# Annotating a Minibinder Interface on Enamine/Imine Deaminase

## The site and the starting design

How does a small protein hold on to a surface that is largely alanine, glycine and proline, ringed by charged side chains? Small residues offer little to grip, so a binder has to fit closely against them. The charges at the rim can attract or repel whatever lands nearby. That is the problem posed by this site on enamine/imine deaminase, and a 65-residue minibinder is the attempt to solve it. Every structure and binding effect described here is the product of calculation; none has been tested at the bench.

Target sequence: MSITRIEMGPRMSQAVAHGSTVYLAGQVADDPKGKTVTEQTAQILGQIDRLLAAAGTDKTKILMATIYLADIATFAEMNAAWEPWVAAGNTPARATVEAKLVTPDYRVEIAVIAAR

Starting binder sequence: MVIVRLENGEEYEIPYEDIEAKNGLLMYSDEDGNVFWAYKTRDGYEAYFYVAEEKKAYRATFEVR

This is the structural model for those sequences.
């Protein structure tokens, strides 16, 4: 099976497809400073939509989403953006945990694996 | 002004000039923690509004006045 790399940079690709499976790099908000958890999550979900489309798939085919929160107390704020966005009838497996993210500006990171 | 109508019947007015637009996403938040956002679609936008006091997001529509 061939490997396709989407938005490849020197340290990582934003998405990697191998056969029928697509792996997204962990997504953090493109513009995090001064943004709430809900705002950062909304940005991330739009970034995920774009990367999945570039890989020839969409959110109805997400298999797994791992959500990292800088502060687990913000779970409801993250869900406020997630729940209206997620594909009704095709919700992915999901884990949500607390983790220290690479800079304090990032409040949310989401890693996605999808079928295509 | 942008008038945001939530599916629960509530309305909010937000300043047009304060709405950020980038990469197909419209976004605005206020001092109370309310958040408006909208994803561009083929035929318009899919919009949402988070009401901080309720800790709940609603589907929404919006129009510019």
């Amino acid at each position: 099976m061939s490997i396709t790399r989407i938005e490849m940079g020197p340290r990582m690709s934003q998405a990697v497809a191998h056969g029928s499976t697509v792996y997204l790099a962990g997504q953090v908000a493109d513009d995090p400073k001064g943004k709430t958890v809900t705002e950062q999550t909304a940005q991330i979900l739009g970034q995920i939509d774009r990367l999945l489309a570039a890989a020839g798939t969409d959110k109805t085919k997400i298999l797994m989403a791992t959500i990292y929160l800088a502060d687990i107390a913000t779970f409801a704020e993250m869900n406020a953006a997630w729940e209206p966005w997620v594909a009704a009838g095709n919700t992915p497996a999901r884990a949500t945990v607390e983790a220290k993210l690479v800079t304090p500006d990032y409040r949310v990171e989401i890693a996605v694996i999808a079928a295509r | 002004m942008v008038i945001v109508r939530l599916e629960n019947g509530e309305e909010y007015e937000i300043p047009y000039e304060d709405i950020e637009a980038k990469n197909g996403l419209l976004m605005y938040s206020d001092e109370d923690g309310n958040v408006f956002w909208a994803y561009k679609t083929r035929d318009g936008y899919e919009a949402y509004f988070y009401v901080a006091e309720e800790k709940k997001a609603y589907r929404a529509t919006f129009e510019v006045r």

On the target, helical residues T38, E39, A42, Q43, L45, G46 and D49 form one part of the site, and A76, A80, A81, P84 and W85 form another. D31, K35, K59, V86 and A88 lie in loops. The binder meets them mainly with side chains from its β-strands. Each variant below is compared with the baseline, meaning the best design up to that point.

## The strand 3 edge and nearby loops

The first variant carries N23E, in a binder loop. It is inferior to the baseline by the score, so the baseline stays. N23 makes only marginal contact with the target's D30. E23 places a negative charge near that negative residue, and elsewhere the binder's M27 loses its packing on K35. Repulsion between the like charges probably contributes to the predicted loss.

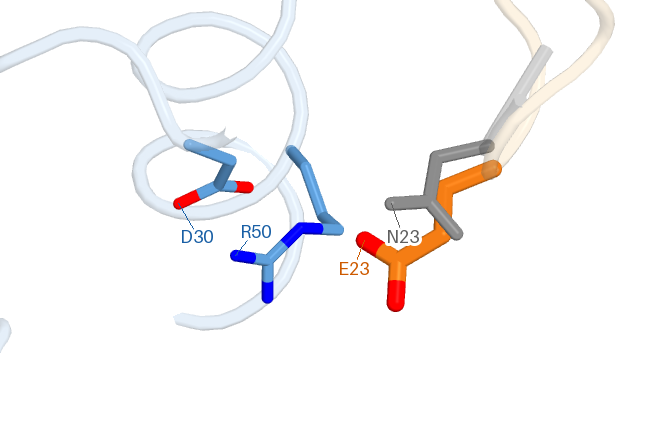
N23E in close-up, with the old side chain gray, the new one orange, and the target's D30 and R50 blue. Only one of the repeated predictions is pictured each time, with dashes for its possible hydrogen bonds; the text goes by what most predictions agree on, which may be fewer bonds.

The next variant combines E20Y on strand 3 with Y39K on strand 5. The modelled interface deteriorates badly, and the baseline is kept. In the baseline, E20 forms a salt bridge with the target's K35, although it also sits near D31, while Y39 hydrogen-bonds to the backbone of A42 and packs on W85. The model finds no trustworthy placement for the variant, so there are no new contacts to read. Losing the tyrosine's aromatic ring and the glutamate's charge may both matter, but the pair cannot be separated.

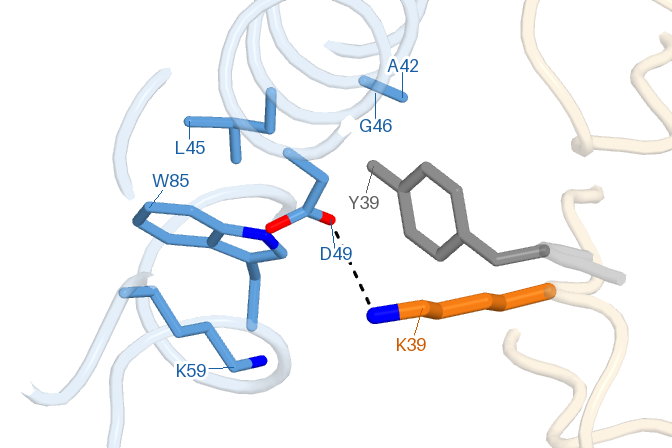
Y39K in close-up, with the target's A42, L45, G46, D49, K59 and W85.

R42K changes a loop residue of the binder. This variant is level with the baseline, which therefore stays. Neither R42 nor K42 holds a steady contact with the target, and both are positively charged, so a flat result is unsurprising.

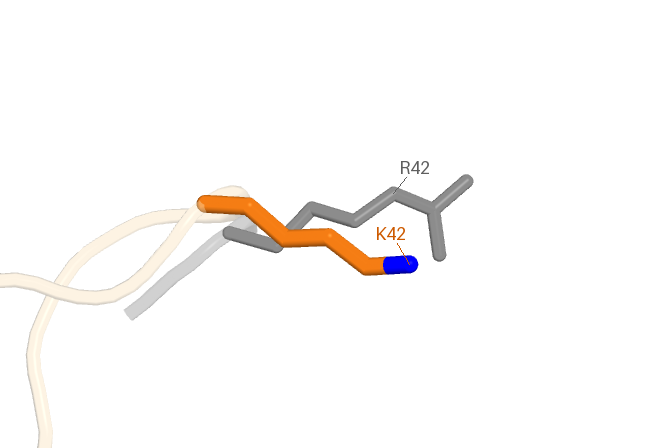
R42K in close-up, with no target residue near enough to be drawn.

## Strand 6 and its partners

Here E20N on strand 3 is paired with Y50D on strand 6. By the score the variant is far inferior, and the baseline carries on. E20 brings its salt bridge to K35, and Y50 packs on the target's A80. With both replaced, the prediction no longer settles on a binding arrangement. A charged aspartate is a poor substitute for an aromatic ring against alanine, which may be part of the reason, but E20N changes at the same time and the blame stays shared.

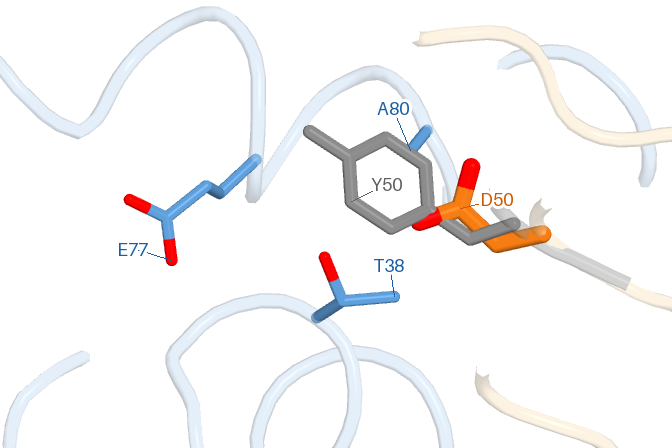
Y50D in close-up, with the target's T38, E77 and A80.

Y39L and Y50K, on strands 5 and 6, come next as a pair. The result is a plain predicted loss, and the baseline is unchanged. This time the new contacts can be read. L39 packs on the target's L45 and G46 but gives up the hydrogen bond to A42 and the packing on W85. K50 still reaches A80 and adds T38. Elsewhere, E46 gains a salt bridge with K59 and Y48 packs on W85, while R59 comes close to the like-charged K59. M27 loses K35, V35 loses T38 and W37 loses A80. Leucine cannot replace the tyrosine's hydrogen bond, a likely cost, though the two mutations are not tested apart.

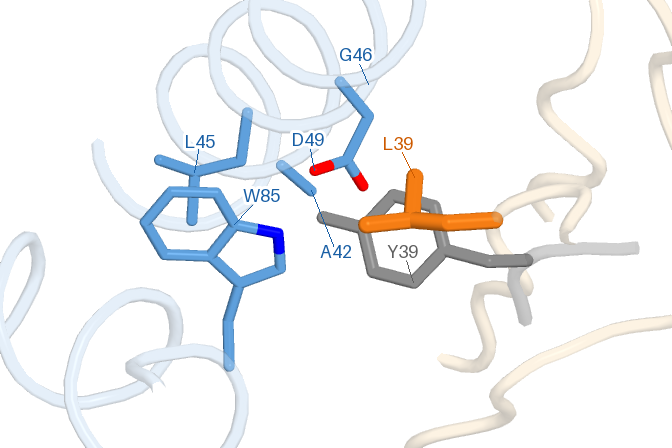
Y39L in close-up, with the target's A42, L45, G46, D49 and W85.

Y50T tests strand 6 with a single mutation. The modelled interface deteriorates sharply, so the baseline remains. Y50 packs on A80; for T50, the model offers no reliable pose. Threonine is much smaller than tyrosine and has no ring, so lost packing surface is a reasonable inference.

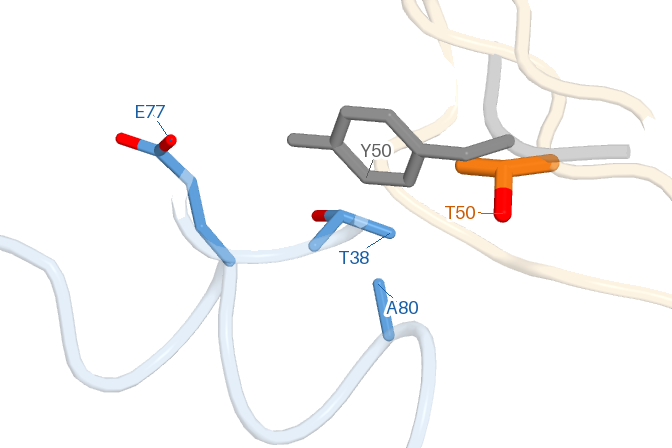
Y50T in close-up, with the target's T38, E77 and A80.

L25S on strand 4 joins Y48W on strand 6. This variant scores far below the baseline, which is retained. L25 packs on the target's Q43 and Y48 on P84, but neither replacement can be placed with confidence. Serine is small and polar where leucine offers a greasy surface, which may hurt. Whether Y48W harms the interface too, the combination cannot say.

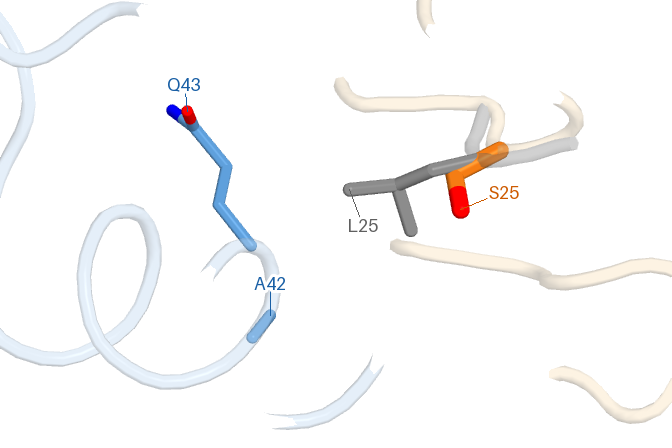
L25S, laid onto the earlier design's pose, with the target's A42 and Q43.

## The strand 5 tryptophan and strand 4

W37Y alters one residue in the middle of strand 5. A large predicted loss follows, and the baseline holds. W37 touches four target residues, T38, A42, A80 and A81, more than any other binder side chain in the starting design. The variant yields no dependable pose. Tyrosine keeps an aromatic ring but is smaller and carries a polar hydroxyl, so it probably covers this alanine-rich patch less well.

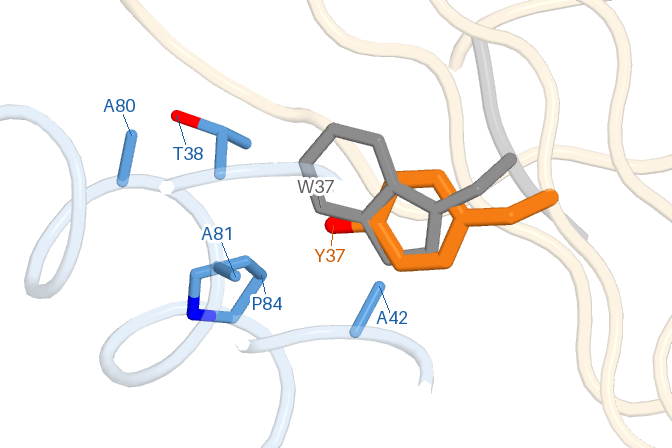
W37Y in close-up, with the target's T38, A42, A80, A81 and P84.

L25W and M27R both fall on strand 4. The variant is far inferior by the score, leaving the baseline in place. L25 packs on Q43, and M27 lies across K35, E39 and Q43. The model loses its grip on how the new version would dock. Tryptophan is much bulkier than leucine, and arginine brings a positive charge to a spot that includes K35; either could contribute, and nothing here tells them apart.

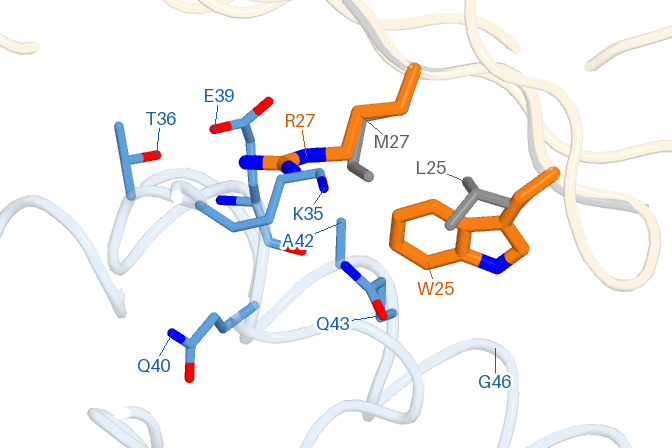
M27R and L25W, laid onto the earlier design's pose, with the target's K35, T36, E39, Q40, A42, Q43 and G46.

L25E on strand 4 is combined with A57D on strand 7. Again the modelled interface deteriorates by a wide margin, and the baseline does not move. L25 packs on Q43 and A57 on A80, both through nonpolar side chains. No firm binding pose emerges once they are replaced. Two negative charges in place of two nonpolar groups plausibly weaken the packing, but the share owed to each is unknown.

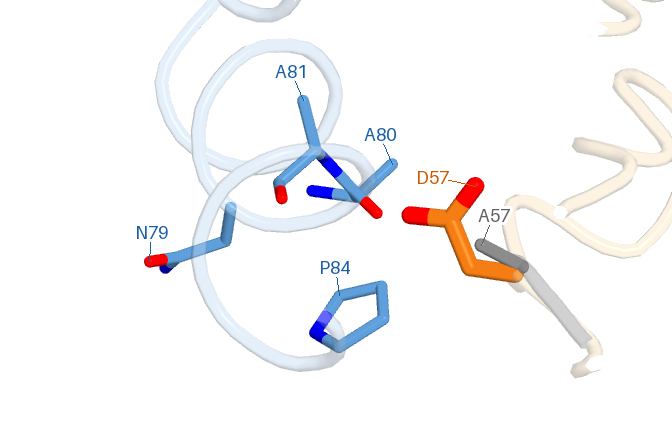
A57D, laid onto the earlier design's pose, with the target's N79, A80, A81 and P84.

W37F and Y39Q are neighbouring changes on strand 5. The predicted loss is large, and the baseline survives. W37 supplies the broad contact with T38, A42, A80 and A81, while Y39 supplies the hydrogen bond to A42 and the packing on W85. The calculation gives no clear position for F37 or Q39. Both new side chains are smaller than the old ones, so reduced coverage is a fair guess, with no way to divide it between them.

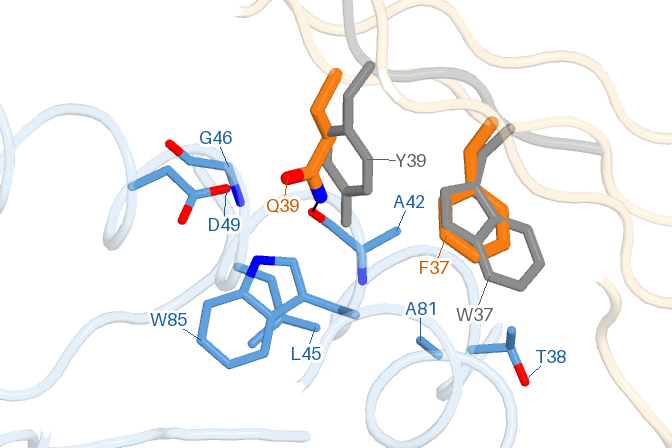
Y39Q and W37F in close-up, with the target's T38, A42, L45, G46, D49, A81 and W85.

M27F returns to strand 4 with a single mutation. By the score it is far inferior, and the baseline stands. M27 packs on K35, E39 and Q43; F27 leaves the model without a convincing pose. Both residues are nonpolar, so greasiness alone is not the issue. A rigid ring may simply fit less well here than methionine's flexible chain.

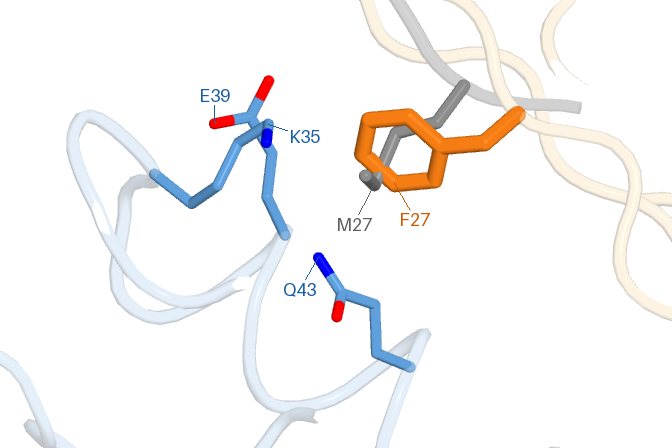
M27F in close-up, with the target's K35, E39 and Q43.

## Strand 7 beside A80

A57G removes a single methyl group from strand 7. This variant is superior by the score and becomes the new baseline. A57 packs on A80, whereas G57 makes only slight contact with A80 and P84. The surroundings rearrange: Y39 now packs on L45, Y48 on W85 and Y50 on T38, while M27 loses K35, V35 loses T38 and W37 loses A80. Perhaps the smaller residue gives its neighbours room to settle differently against the target.

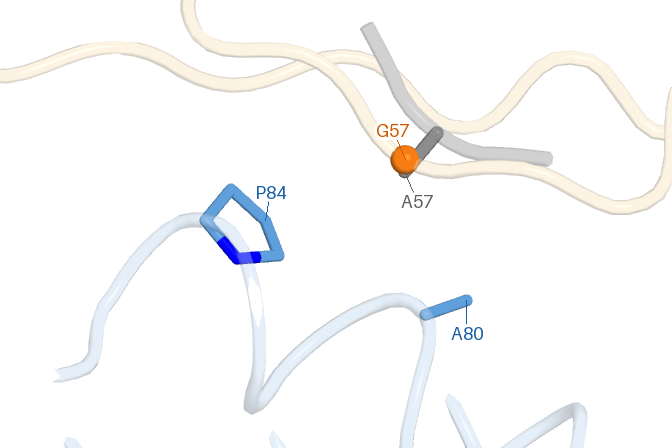
A57G in close-up, with the target's A80 and P84.

## Strands 4 and 6 on the glycine background

L25Y is built on the G57 design. It comes out inferior, so the baseline is kept. Y25 still packs on Q43, as L25 does. K22 gains a salt bridge with D31 but also approaches the like-charged K35, and E46 lies close to D49, another like-charged pair. Tyrosine's extra bulk may suit the spot less well, though the contacts do not settle the matter.

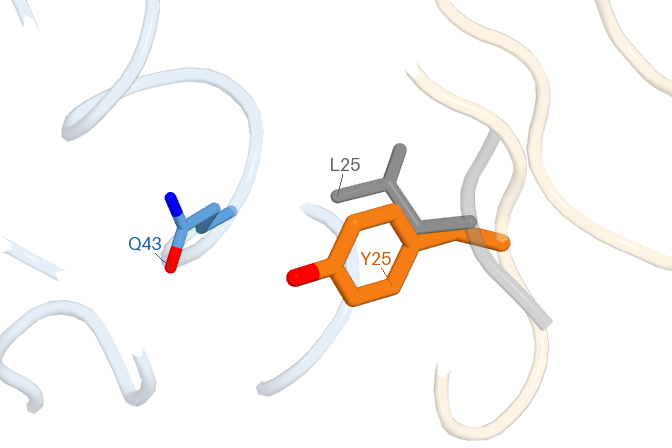
L25Y in close-up, with the target's Q43.

Y50E puts a charge at the strand 6 position. It is on a par with the baseline, which stays. E50 keeps the packing on T38 and A80 and adds a hydrogen bond to T38. K55 now packs on A76, and R59 is no longer close to K59. The new hydrogen bond may offset the cost of placing a charge beside alanine.

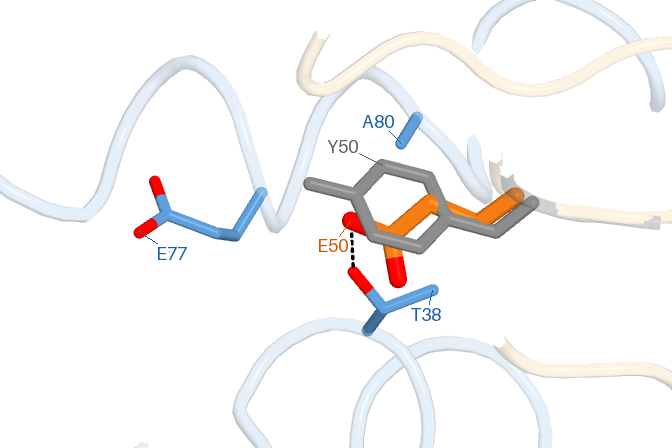
Y50E in close-up, with the target's T38, E77 and A80.

R42K reappears, now together with Y50V. The modelled interface improves, and this pair is carried forward as the new baseline. K42, like R42, has no steady target contact. V50 retains the packing on T38 and A80 with a smaller, nonpolar side chain. V35 regains T38 and G57 forms a backbone-to-backbone hydrogen bond with A80, while W37 gives up T38 and Y39 gives up W85. R42K made no difference alone on the starting design, so Y50V is the likelier source of the gain, but it is never tested by itself.

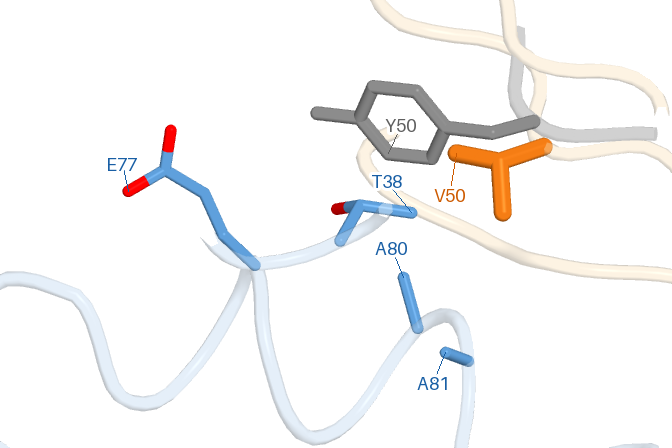
Y50V in close-up, with the target's T38, E77, A80 and A81.

E46K reverses a charge on strand 6. The variant is inferior by the score, and the baseline remains. On charge alone this is puzzling, because E46 sits near the like-charged D49. K46, however, finds no steady contact of its own. Y39 turns to D49, with packing and a hydrogen bond, and loses its contacts with A42 and L45; K22 also packs on D31. The disturbance around Y39 may outweigh any relief of repulsion.

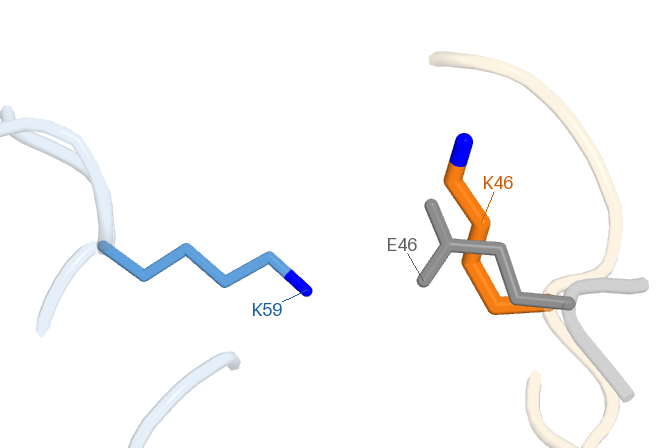
E46K in close-up, with the target's K59.

L25I exchanges one aliphatic side chain for another on strand 4. The score barely distinguishes it from the baseline, which is not replaced. I25 packs on Q43 just as L25 does, and K22 gains packing on D31. The two side chains match in size and greasiness, which fits the even result.

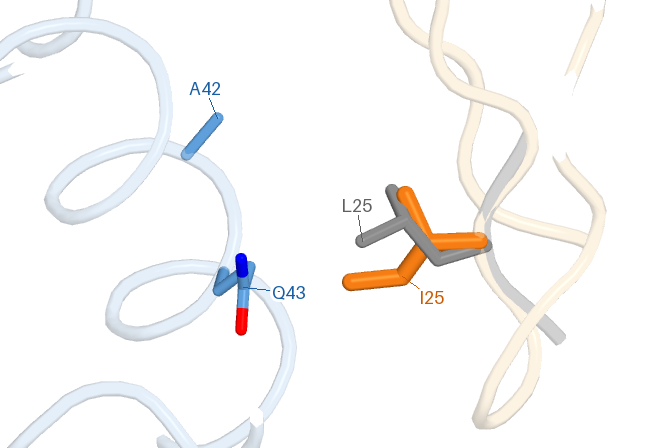
L25I in close-up, with the target's A42 and Q43.

## The complex as a whole

The best design is therefore the one carrying A57G, R42K and Y50V. It is far superior to the starting design by the score, and its modelled interface is a confident one.

Best binder sequence: MVIVRLENGEEYEIPYEDIEAKNGLLMYSDEDGNVFWAYKTKDGYEAYFVVAEEKKGYRATFEVR

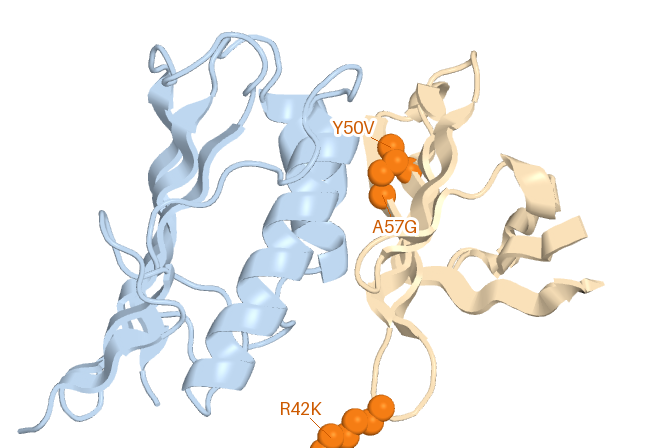
The whole complex, with the target pale blue, the binder pale orange, and the side chains that differ from the start as orange spheres.

## What this target wants from a binder

The predictions favor a nonpolar and aromatic core on strands 4 to 6, fitted against the small residues of the target. Position 37 carries much of it: tryptophan packs on A42 and A81 in the best design, and the single change to tyrosine is heavily penalized. Position 39 appears to want tyrosine, whose side chain hydrogen-bonds to the backbone of A42 and packs on A42, L45 and G46. Lysine, leucine and glutamine all fare worse there, but always alongside another mutation.

Strand 4 favors unbranched or aliphatic side chains of middling size. At position 25, leucine and isoleucine are equivalent against Q43, and tyrosine is worse; serine, tryptophan and glutamate appear only in poor pairs. At position 27, methionine packs on E39, and phenylalanine costs a great deal.

Position 50 depends on context. Beside T38 and A80, valine is in the best design, though it arrived with R42K. Glutamate matches tyrosine once G57 is present, while threonine fails badly on the starting background, so neither small size nor charge gives a simple rule. Position 57, next to A80, favors glycine over alanine; aspartate appears only in a failed pair.

At the rim, the charges call for care. A negative residue at position 23, near D30, is best avoided. Yet E46 is preferred to lysine despite its closeness to D49, a reminder that charge matching alone does not predict the outcome. K22 forms a salt bridge with D31 in the best design, a contact worth keeping. E20 is changed only in pairs that fail, so its own importance remains open, and position 42 accepts arginine or lysine equally.